# Reshaping an antibody against a dUTP diphosphatase

The target is a Clostridiaceae dUTP diphosphatase, an enzyme that hydrolyses dUTP. The site combines strands bearing hydrophobic side chains with loops rich in acidic residues.

Target sequence: MKIRIKYFDGAVRLKKIAKGNWIDVYSNKDVFVKEGERAMIPLGFALELPAGWEAHLAPRSSTFKTWGIIQTNSVGVVDDTYIGDEDQWHMPVYCLQSKDEDSSEGKGTWVRKGDKIGQFRIMEVMPSIEFEEVESFGNANRGGFGTTGKN

Starting antibody Fv: VH: QVQLVQSGAEVKKPGASVKVSCKASGYTFTDPYIHWVRQAPGQGLEWMGTISLDDNYTNYAQKFQGRVSMTRDTSTSTVYMELSSLRYEDTAVYYCARKDLSGLFSNRMSGNWGFDYWGQGTLVTVSS VL: QSVLTQPASVSGSPGQSITISCTGTSSDFDDRYRISWYQQHPGKAPKLMIYEDSKRSSGVSSRFSGSKSGNTASLTISGLQAEDEADYYCFSTLIGNQKVFGGGTKLTVL

Modelled complex:
């Protein structure tokens, strides 16, 4: 699959490294996120998703350990309408744990241009679903919580 | 609070140029783009173009190609719209406008094409 | 030639619902592009009412709602009030990244 991408000035170019891996994304600005406050971290690119596809943006496993920030929208969903030249991707964050307590900006954390703060994948949009309400599935229970083995 | 403050009213002769400024202030979740929109007396709104505060990006409406030039001063968070070879029909109120990125704190980033913030408008009158 | 077409005027009585349409051509109006709606009282800057087809801007009454079907967007104002009397404009991005307002609709509250 070929997807058109537009980079903003100075952006780290994205790479798809291995089949099945998510794509790392990078901050495109130095942003100080004050402890207890929100910020928008520009990611330096816009992406022309094909019609019927969406993207899911999430932090990396190291994001909180490294910067003390959490992604405020849990998983960012970028849909196939966010495809314009001006539609730069952002990661919305909240600083829960300061990593730069001695900065001239006060308590908080610096996210620097080029910092690998997140990752995304793409998926086809969810298919049409119609729920059929039932009283019982008729399946055996799997168990697992509080279940003890036989003797 | 976000504010867009524009320069004052201008009177110009046909064939002259006008340069209108728009200073952005009081904002922490900024879309870098400032849009220029004009409205002739008794007429509708007309998009003229877009300029980025963050880089050299401009996107001009095809109607104004060759007559409009947009520039920025990042040190003052100010953009300028210059319209040259003025005609009587360029008499209008010129607005700058900007969208608010705070909607991107939701769990879905979709096309957010709404101008939440507008300058007060600058009347440009072209008369002999 | 891309134009967002709106009726020149609509009218309604207080308490009624009215709908303002905004229709684009299929050649210039990609249904992936979102519509926003603006209210403008005389002598004032426009005010954003609806964005992304159907989302209300902050502080906008729930009496205002937006929808889009095919190449036609609609702004519906329920429980019409005197202060709703204003000009209303739709707006979108066209193919080729040009941006356009509709011609505007004058709403009169009788």
């Amino acid at each position: 699959m070929k997807i058109r991408i537009k980079y903003f000035d100075g952006a780290v170019r994205l790479k798809k490294i291995a089949k099945g891996n998510w794509i790392d994304v990078y901050s495109n600005k130095d942003v100080f996120v004050k402890e207890g406050e929100r910020a928008m971290i520009p990611l330096g690119f816009a992406l022309e998703l094909p019609a019927g596809w969406e993207a899911h943006l999430a932090p990396r496993s190291s994001t909180f350990k490294t910067w003390g920030i959490i992604q405020t929208n849990s998983v960012g969903v970028v849909d196939d309408t966010y495809i314009g030249d001006e539609d730069q991707w952002h990661m919305p964050v909240y600083c829960l744990q300061s990593k730069d307590e001695d900065s001239s900006e006060g308590k908080g954390t610096w996210v620097r241009k080029g910092d690998k703060i997140g990752q995304f994948r793409i998926m086809e949009v969810m298919p049409s679903i119609e729920f059929e309400e039932v009283e019982s599935f008729g399946n055996a229970n799997r168990g697992g919580f509080g279940t003890t083995g036989k003797n | 609070q976000v504010q867009l403050v524009q320069s004052g009213a201008e009177v110009k002769k046909p064939g002259a140029s006008v340069k209108v400024s728009c200073k952005a202030s009081g904002y922490t979740f900024t879309d870098p783009y400032i849009h220029w929109v004009r409205q002739a007396p008794g007429q509708g709104l007309e998009w003229m173009g877009t300029i980025s505060l963050d880089d050299n990006y401009t996107n001009y409406a095809q109607k104004f190609q060759g007559r409009v030039s947009m520039t920025r001063d990042t040190s003052t968070s100010t953009v300028y719209m210059e319209l040259s070879s003025l005609r009587y029909e360029d008499t209008a109120v010129y607005y700058c406008a900007r969208k608010d990125l705070s909607g991107l704190f939701s769990n879905r980033m979709s096309g957010n094409w709404g101008f939440d913030y507008w300058g007060q408008g600058t009347l440009v009158t072209v008369s002999s | 030639q891309s134009v967002l077409t709106q009726p020149a005027s609509v009218s309604g009585s207080p308490g009624q619902s009215i709908t303002i349409s905004c229709t684009g051509t299929s050649s210039d109006f990609d249904d992936r592009y979102r519509i926003s709606w603006y209210q403008q009282h005389p002598g004032k800057a426009p005010k954003l009412m609806i964005y992304e087809d159907s989302k209300r801007s902050s502080g906008v009454s729930s009496r205002f709602s937006g929808s889009k079907s095919g190449n036609t967007a609609s702004l519906t104002i329920s429980g019409l009030q005197a202060e709703d009397e204003a000009d209303y404009y739709c707006f979108s991005t066209l193919i080729g990244n040009q941006k356009v307002f509709g011609g505007g609709t004058k709403l009169t509250v009788l």

All structures and outcomes here come from computation, and none has been checked by experiment. Antibody residues are marked heavy or light, and numbering is sequential along each chain. Each variant is built on, and compared with, the template: the best design so far.

## Heavy D54E, D55E and R108L

Problem: What follows from lengthening two CDR-H2 acids while removing a CDR-H3 charge?

Solution: The combination is expected to help, and becomes the template. Heavy E54 keeps the salt bridge to target K29, and heavy E55 adds packing against target F8. Heavy L108 still touches target V77 but gives up bridges to target E54 and D79, while light R34 picks up the latter. No single change can be credited.

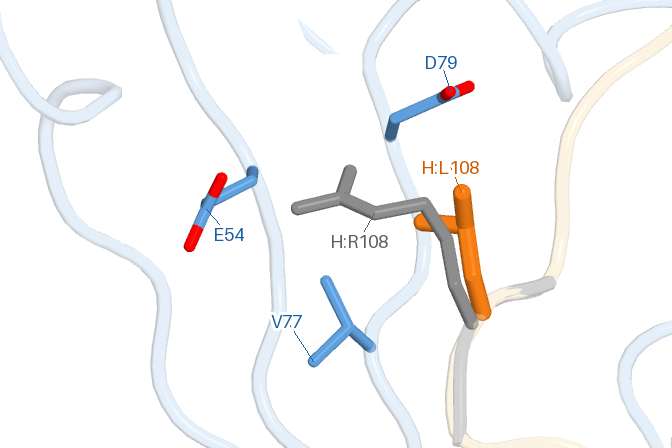
Heavy R108L, old side chain gray and new orange, with target E54, V77 and D79 in blue. Dashes in these pictures mark polar contacts in a single prediction; some don't hold up in repeat predictions, and the text doesn't count them.

## Light R34S

Problem: Does shrinking this CDR-L1 arginine to serine matter?

Solution: Little difference is expected, so the template stays. The bridge to target D79 and packing against target T81 disappear, while heavy G111 gains a backbone-to-backbone hydrogen bond with that threonine, perhaps compensating.

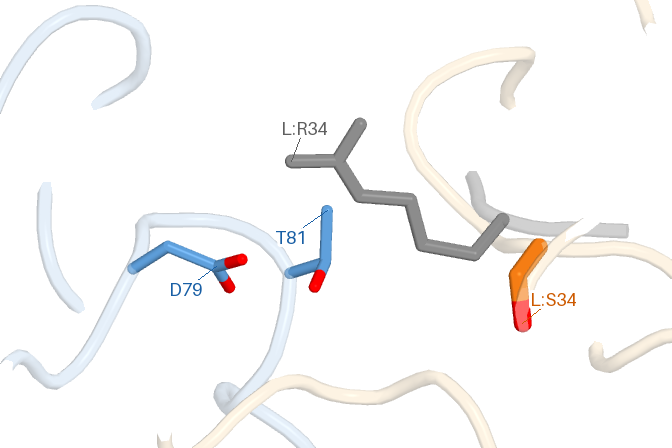
Light R34S beside target D79 and T81.

## Heavy Y57E and F105P

Problem: How do glutamate in CDR-H2 and proline in CDR-H3 compare with the aromatics they replace?

Solution: They are expected to hurt greatly. In the template, heavy Y57 hydrogen-bonds to target E86, and heavy F105 rests against target R38, A39, M40, T72 and P92. The variant cannot be placed reliably, so blaming the lost rings is an inference.

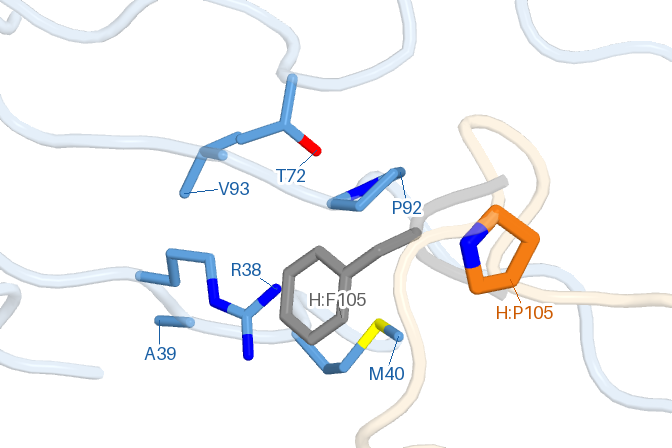
Heavy F105P, overlaid on the template's pose, near target R38, M40 and P92.

## Heavy G111S

Problem: What does a small side chain do at this CDR-H3 glycine?

Solution: It is expected to hurt. Serine touches target Y82, but the backbone hydrogen bond to target T81 goes, as does that between heavy M109 and target D79. Glycine may permit a loop shape that serine resists.

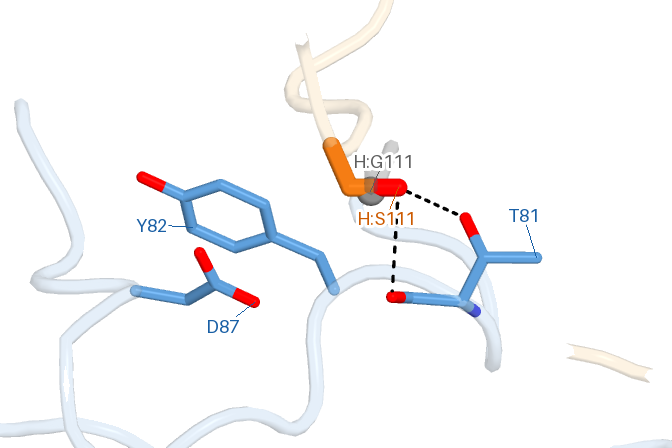
Heavy G111S with target T81, Y82 and D87.

## Heavy N107I and light R34E

Problem: What if CDR-H3 gains an isoleucine while a CDR-L1 charge reverses?

Solution: Expect this pair to hurt. Heavy I107 bonds to the backbone of target V77, where asparagine only grazed target N73. However, target D79 loses both its bridge to light R34 and its backbone bond to heavy M109, which may outweigh that gain.

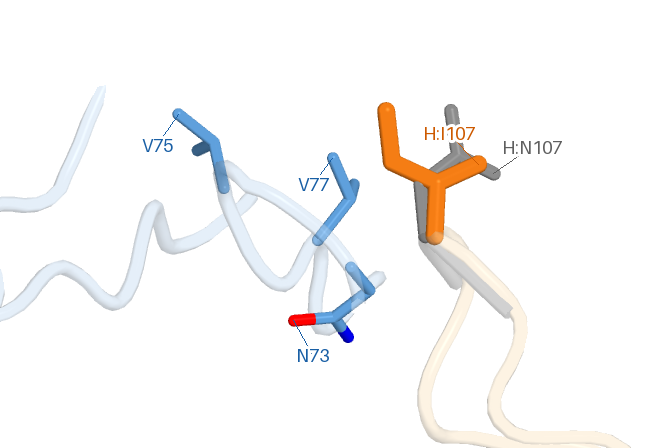
Heavy N107I among target N73, V75 and V77.

## Heavy L104Y and light R32F

Problem: How does the site receive new aromatic rings in CDR-H3 and CDR-L1?

Solution: These changes are expected to hurt badly. The template's heavy L104 touches target M40, and light R32 touches target A51. Crowding is conceivable, but without a trustworthy model of the new complex the cause stays open.

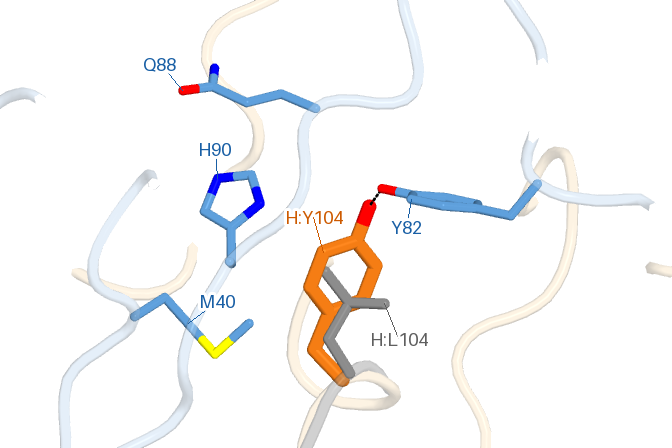
Heavy L104Y near target M40, Y82 and H90.

## Heavy N107Y and S110F

Problem: What happens when two small polar CDR-H3 residues turn aromatic?

Solution: The swap is expected to hurt. Both original residues make only glancing contact. Heavy F110 now packs against target Y82, W89 and H90, but heavy Y107 finds no lasting partner, and backbone bonds to target D79 and T81 vanish. Extra packing apparently cannot replace them.

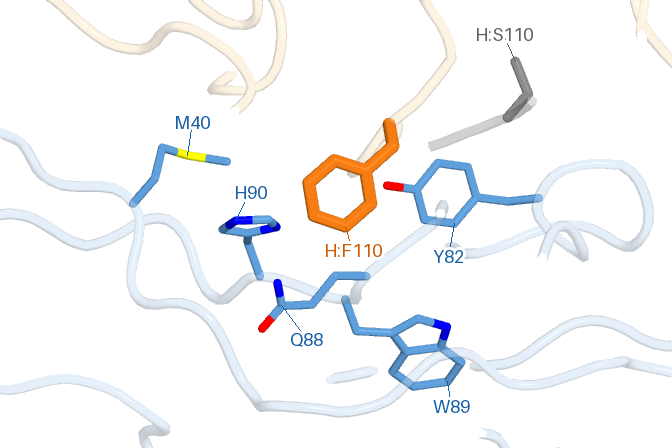
Heavy S110F with target Y82, W89 and H90, the template overlaid on the new pose.

## Heavy F29I and S110T

Problem: Do branched side chains in CDR-H1 and CDR-H3 shift the balance?

Solution: The expected effect is about neutral, and the template stands. Heavy position 29 trades target R38 for M40, while heavy T110 settles against target D79, which serine only brushed. These look like exchanges of similar value.

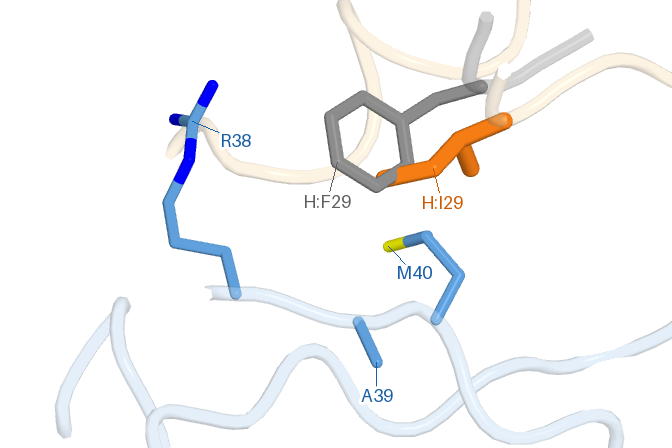
Heavy F29I beside target R38, A39 and M40.

## Heavy F29Y

Problem: What does adding a hydroxyl to this CDR-H1 ring do?

Solution: This change is expected to help, and is carried forward. Tyrosine keeps the packing against target R38 and adds a hydrogen bond to its backbone, which neither phenylalanine's nor isoleucine's side chain can offer. That plausibly explains the gain, although light N97 also acquires a hydrogen bond to target D85.

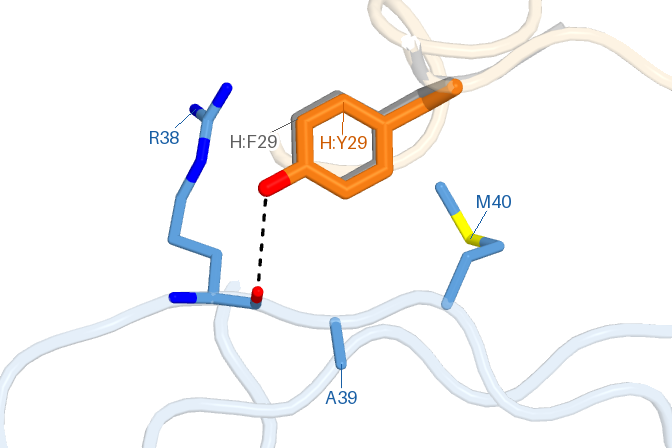
Heavy F29Y beside target R38, A39 and M40.

## Heavy M109I and S110V

Problem: How do neighbouring beta-branched residues suit CDR-H3?

Solution: Together they are expected to hurt. Heavy I109 retains target V77 and V78, but loses methionine's reach to target Y82 and W89 and its backbone bond to target D79. Heavy V110, like serine, makes scant contact. A long, flexible side chain may fit heavy position 109 better.

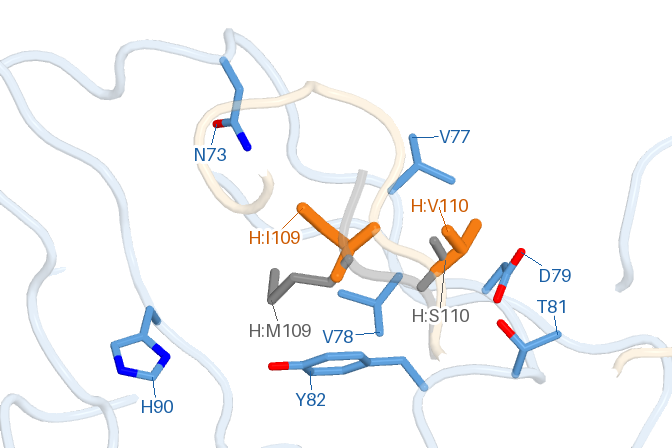
Heavy M109I and S110V with target V77, V78, D79 and Y82.

## Heavy E55Y and S106N, light K99S

Problem: What comes of removing charges from CDR-H2 and CDR-L3 while enlarging a CDR-H3 serine?

Solution: The trio is expected to hurt severely. Heavy Y55 keeps target F8 and exchanges target D9 for Q88, while heavy position 106 stays marginal. Target E86 loses its bridge to light K99 and its hydrogen bond to heavy Y57, a likely cost for a carboxylate at an interface.

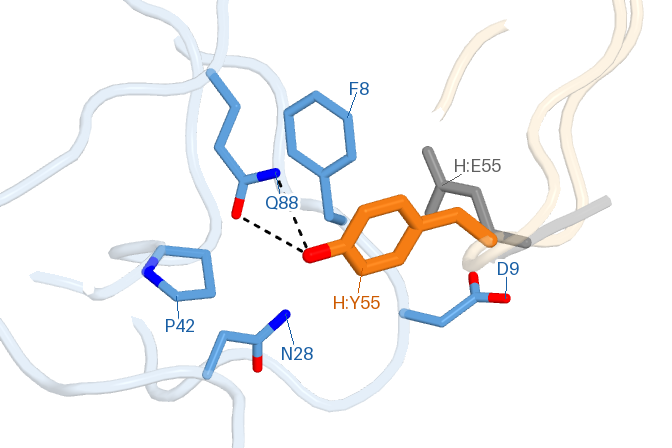
Heavy E55Y near target F8, D9 and Q88.

## Heavy F105D and L108N

Problem: What if two hydrophobic CDR-H3 residues become polar?

Solution: Doing so is expected to hurt. Heavy D105 abandons the patch around target M40 and P92 that phenylalanine covered, and heavy N108 only skims target V77, where leucine packed. Both surfaces probably prefer nonpolar contact.

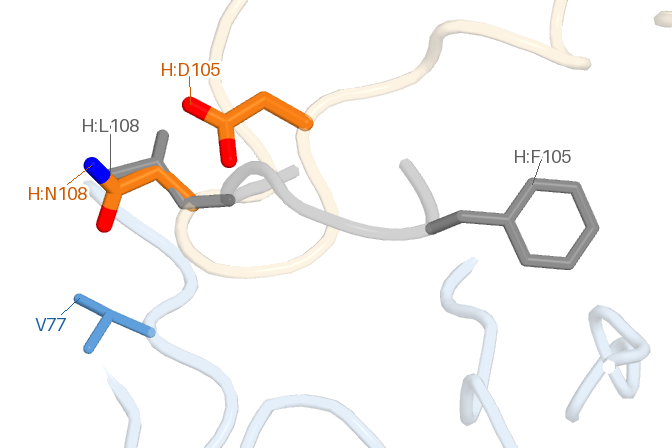
Heavy F105D and L108N with target V77, the template overlaid on the new pose.

## Heavy G103P and L108R

Problem: How does CDR-H3 fare with a new proline and its original arginine?

Solution: The pair is expected to help, and enters the template. Heavy R108 packs against target V77 as leucine did and also bridges to target D79, to which heavy S110 now hydrogen-bonds. Heavy position 103 has no stable contact either way, though proline may stiffen the loop. Arginine's removal and return each accompany other changes, so its own worth remains uncertain.

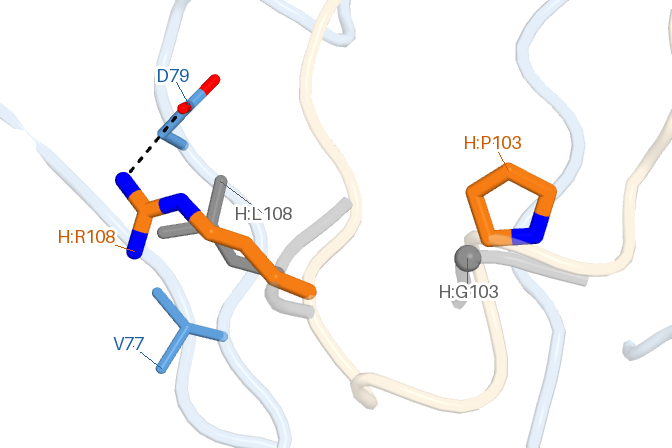
Heavy L108R and G103P with target V77 and D79.

## Heavy Y29F, E54D and N107F

Problem: What results from reversions in CDR-H1 and CDR-H2 plus a CDR-H3 phenylalanine?

Solution: This set is expected to hurt. Heavy F29 loses the hydrogen bond to target R38, while heavy D54 keeps its bridge. In this template heavy N107 hydrogen-bonds to target Q71 and the backbone of target T72 and S74. Phenylalanine instead packs against target V75 and V77, probably a poor trade.

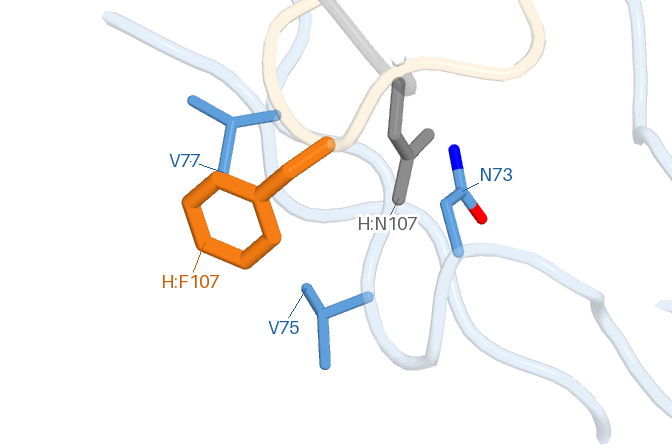
Heavy N107F with target N73, V75 and V77, the template overlaid on the new pose.

## Heavy R108L and S110T, light R34E

Problem: What happens when arginines in CDR-H3 and CDR-L1 become leucine and glutamate, alongside a new threonine?

Solution: Expect these changes to hurt a great deal. Target D79 loses its salt bridges and its hydrogen bond from heavy S110, and now faces the like charge of light E34. Threonine offers only packing. Repulsion at an uncompensated acid is a reasonable explanation.

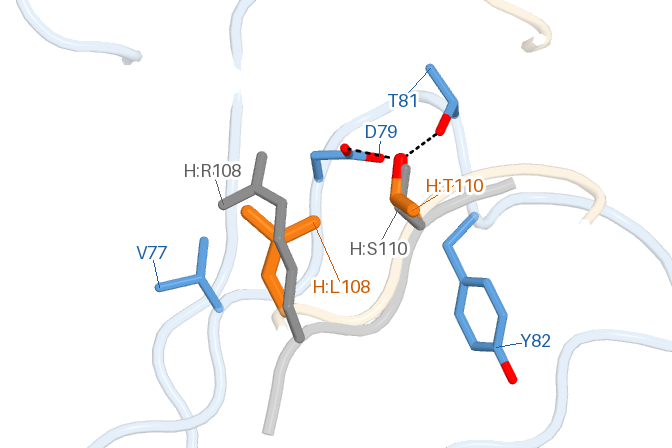
Heavy S110T and R108L with target V77, D79 and T81.

## Heavy F105V, light R34N and N97F

Problem: How do smaller residues in CDR-H3 and CDR-L1 combine with a larger one in CDR-L3?

Solution: They are expected to hurt sharply. In the template, heavy F105 covers the target M40 patch, light R34 bridges to target D79, and light N97 hydrogen-bonds to target D85. No dependable arrangement emerges for the variant, so the damage cannot be apportioned.

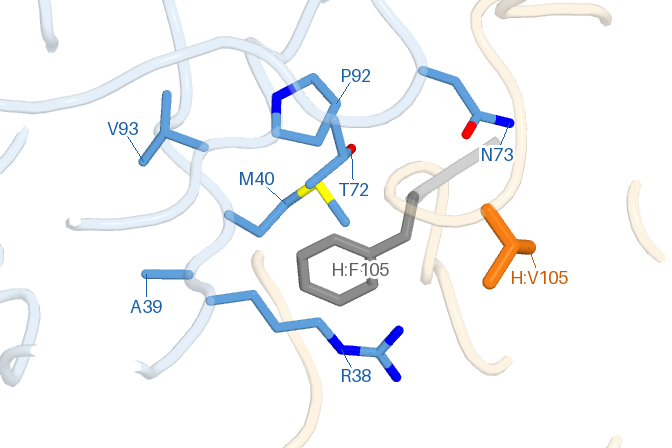
Heavy F105V, overlaid on the template's pose, near target R38, M40 and P92.

## The resulting design and what the target favors

The best design carries heavy F29Y, D54E, D55E and G103P, with heavy R108 restored. It is predicted to bind far better than the starting antibody, with moderate confidence in the modelled interface.

Final sequence: VH: QVQLVQSGAEVKKPGASVKVSCKASGYTYTDPYIHWVRQAPGQGLEWMGTISLEENYTNYAQKFQGRVSMTRDTSTSTVYMELSSLRYEDTAVYYCARKDLSPLFSNRMSGNWGFDYWGQGTLVTVSS VL: QSVLTQPASVSGSPGQSITISCTGTSSDFDDRYRISWYQQHPGKAPKLMIYEDSKRSSGVSSRFSGSKSGNTASLTISGLQAEDEADYYCFSTLIGNQKVFGGGTKLTVL

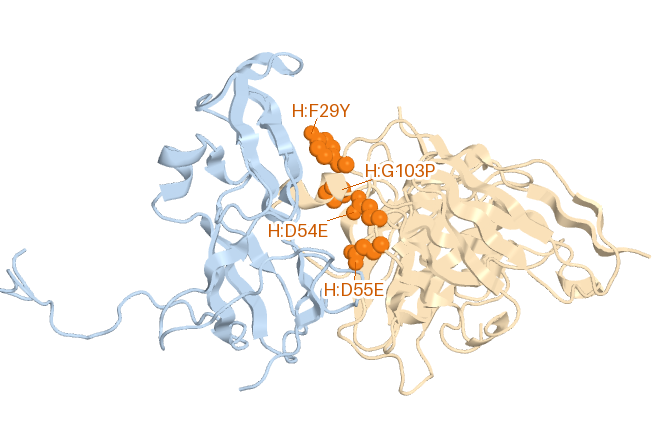
The final complex, target pale blue and antibody pale orange, with side chains that differ from the start as orange spheres.

The predictions favor a CDR-H3 whose backbone bonds to target V77, D79 and T81, with flexible methionine at heavy 109 and glycine at heavy 111. Around target M40, they favor leucine at heavy 104 and phenylalanine at heavy 105, plus tyrosine at heavy 29 to reach the backbone of target R38. Compact hydrogen-bonding residues suit heavy 107 and 110, while glutamates at heavy 54 and 55 and proline at heavy 103 accompany gains.

The target's acids appear to want positive or hydrogen-bonding partners: heavy R108 for target D79, and heavy Y57 and light K99 for target E86. Most of these preferences are inferred from grouped changes. With that caution, the predictions argue against an acid at light 34, removing the ring at heavy 105, and adding bulk that costs CDR-H3 its backbone bonds.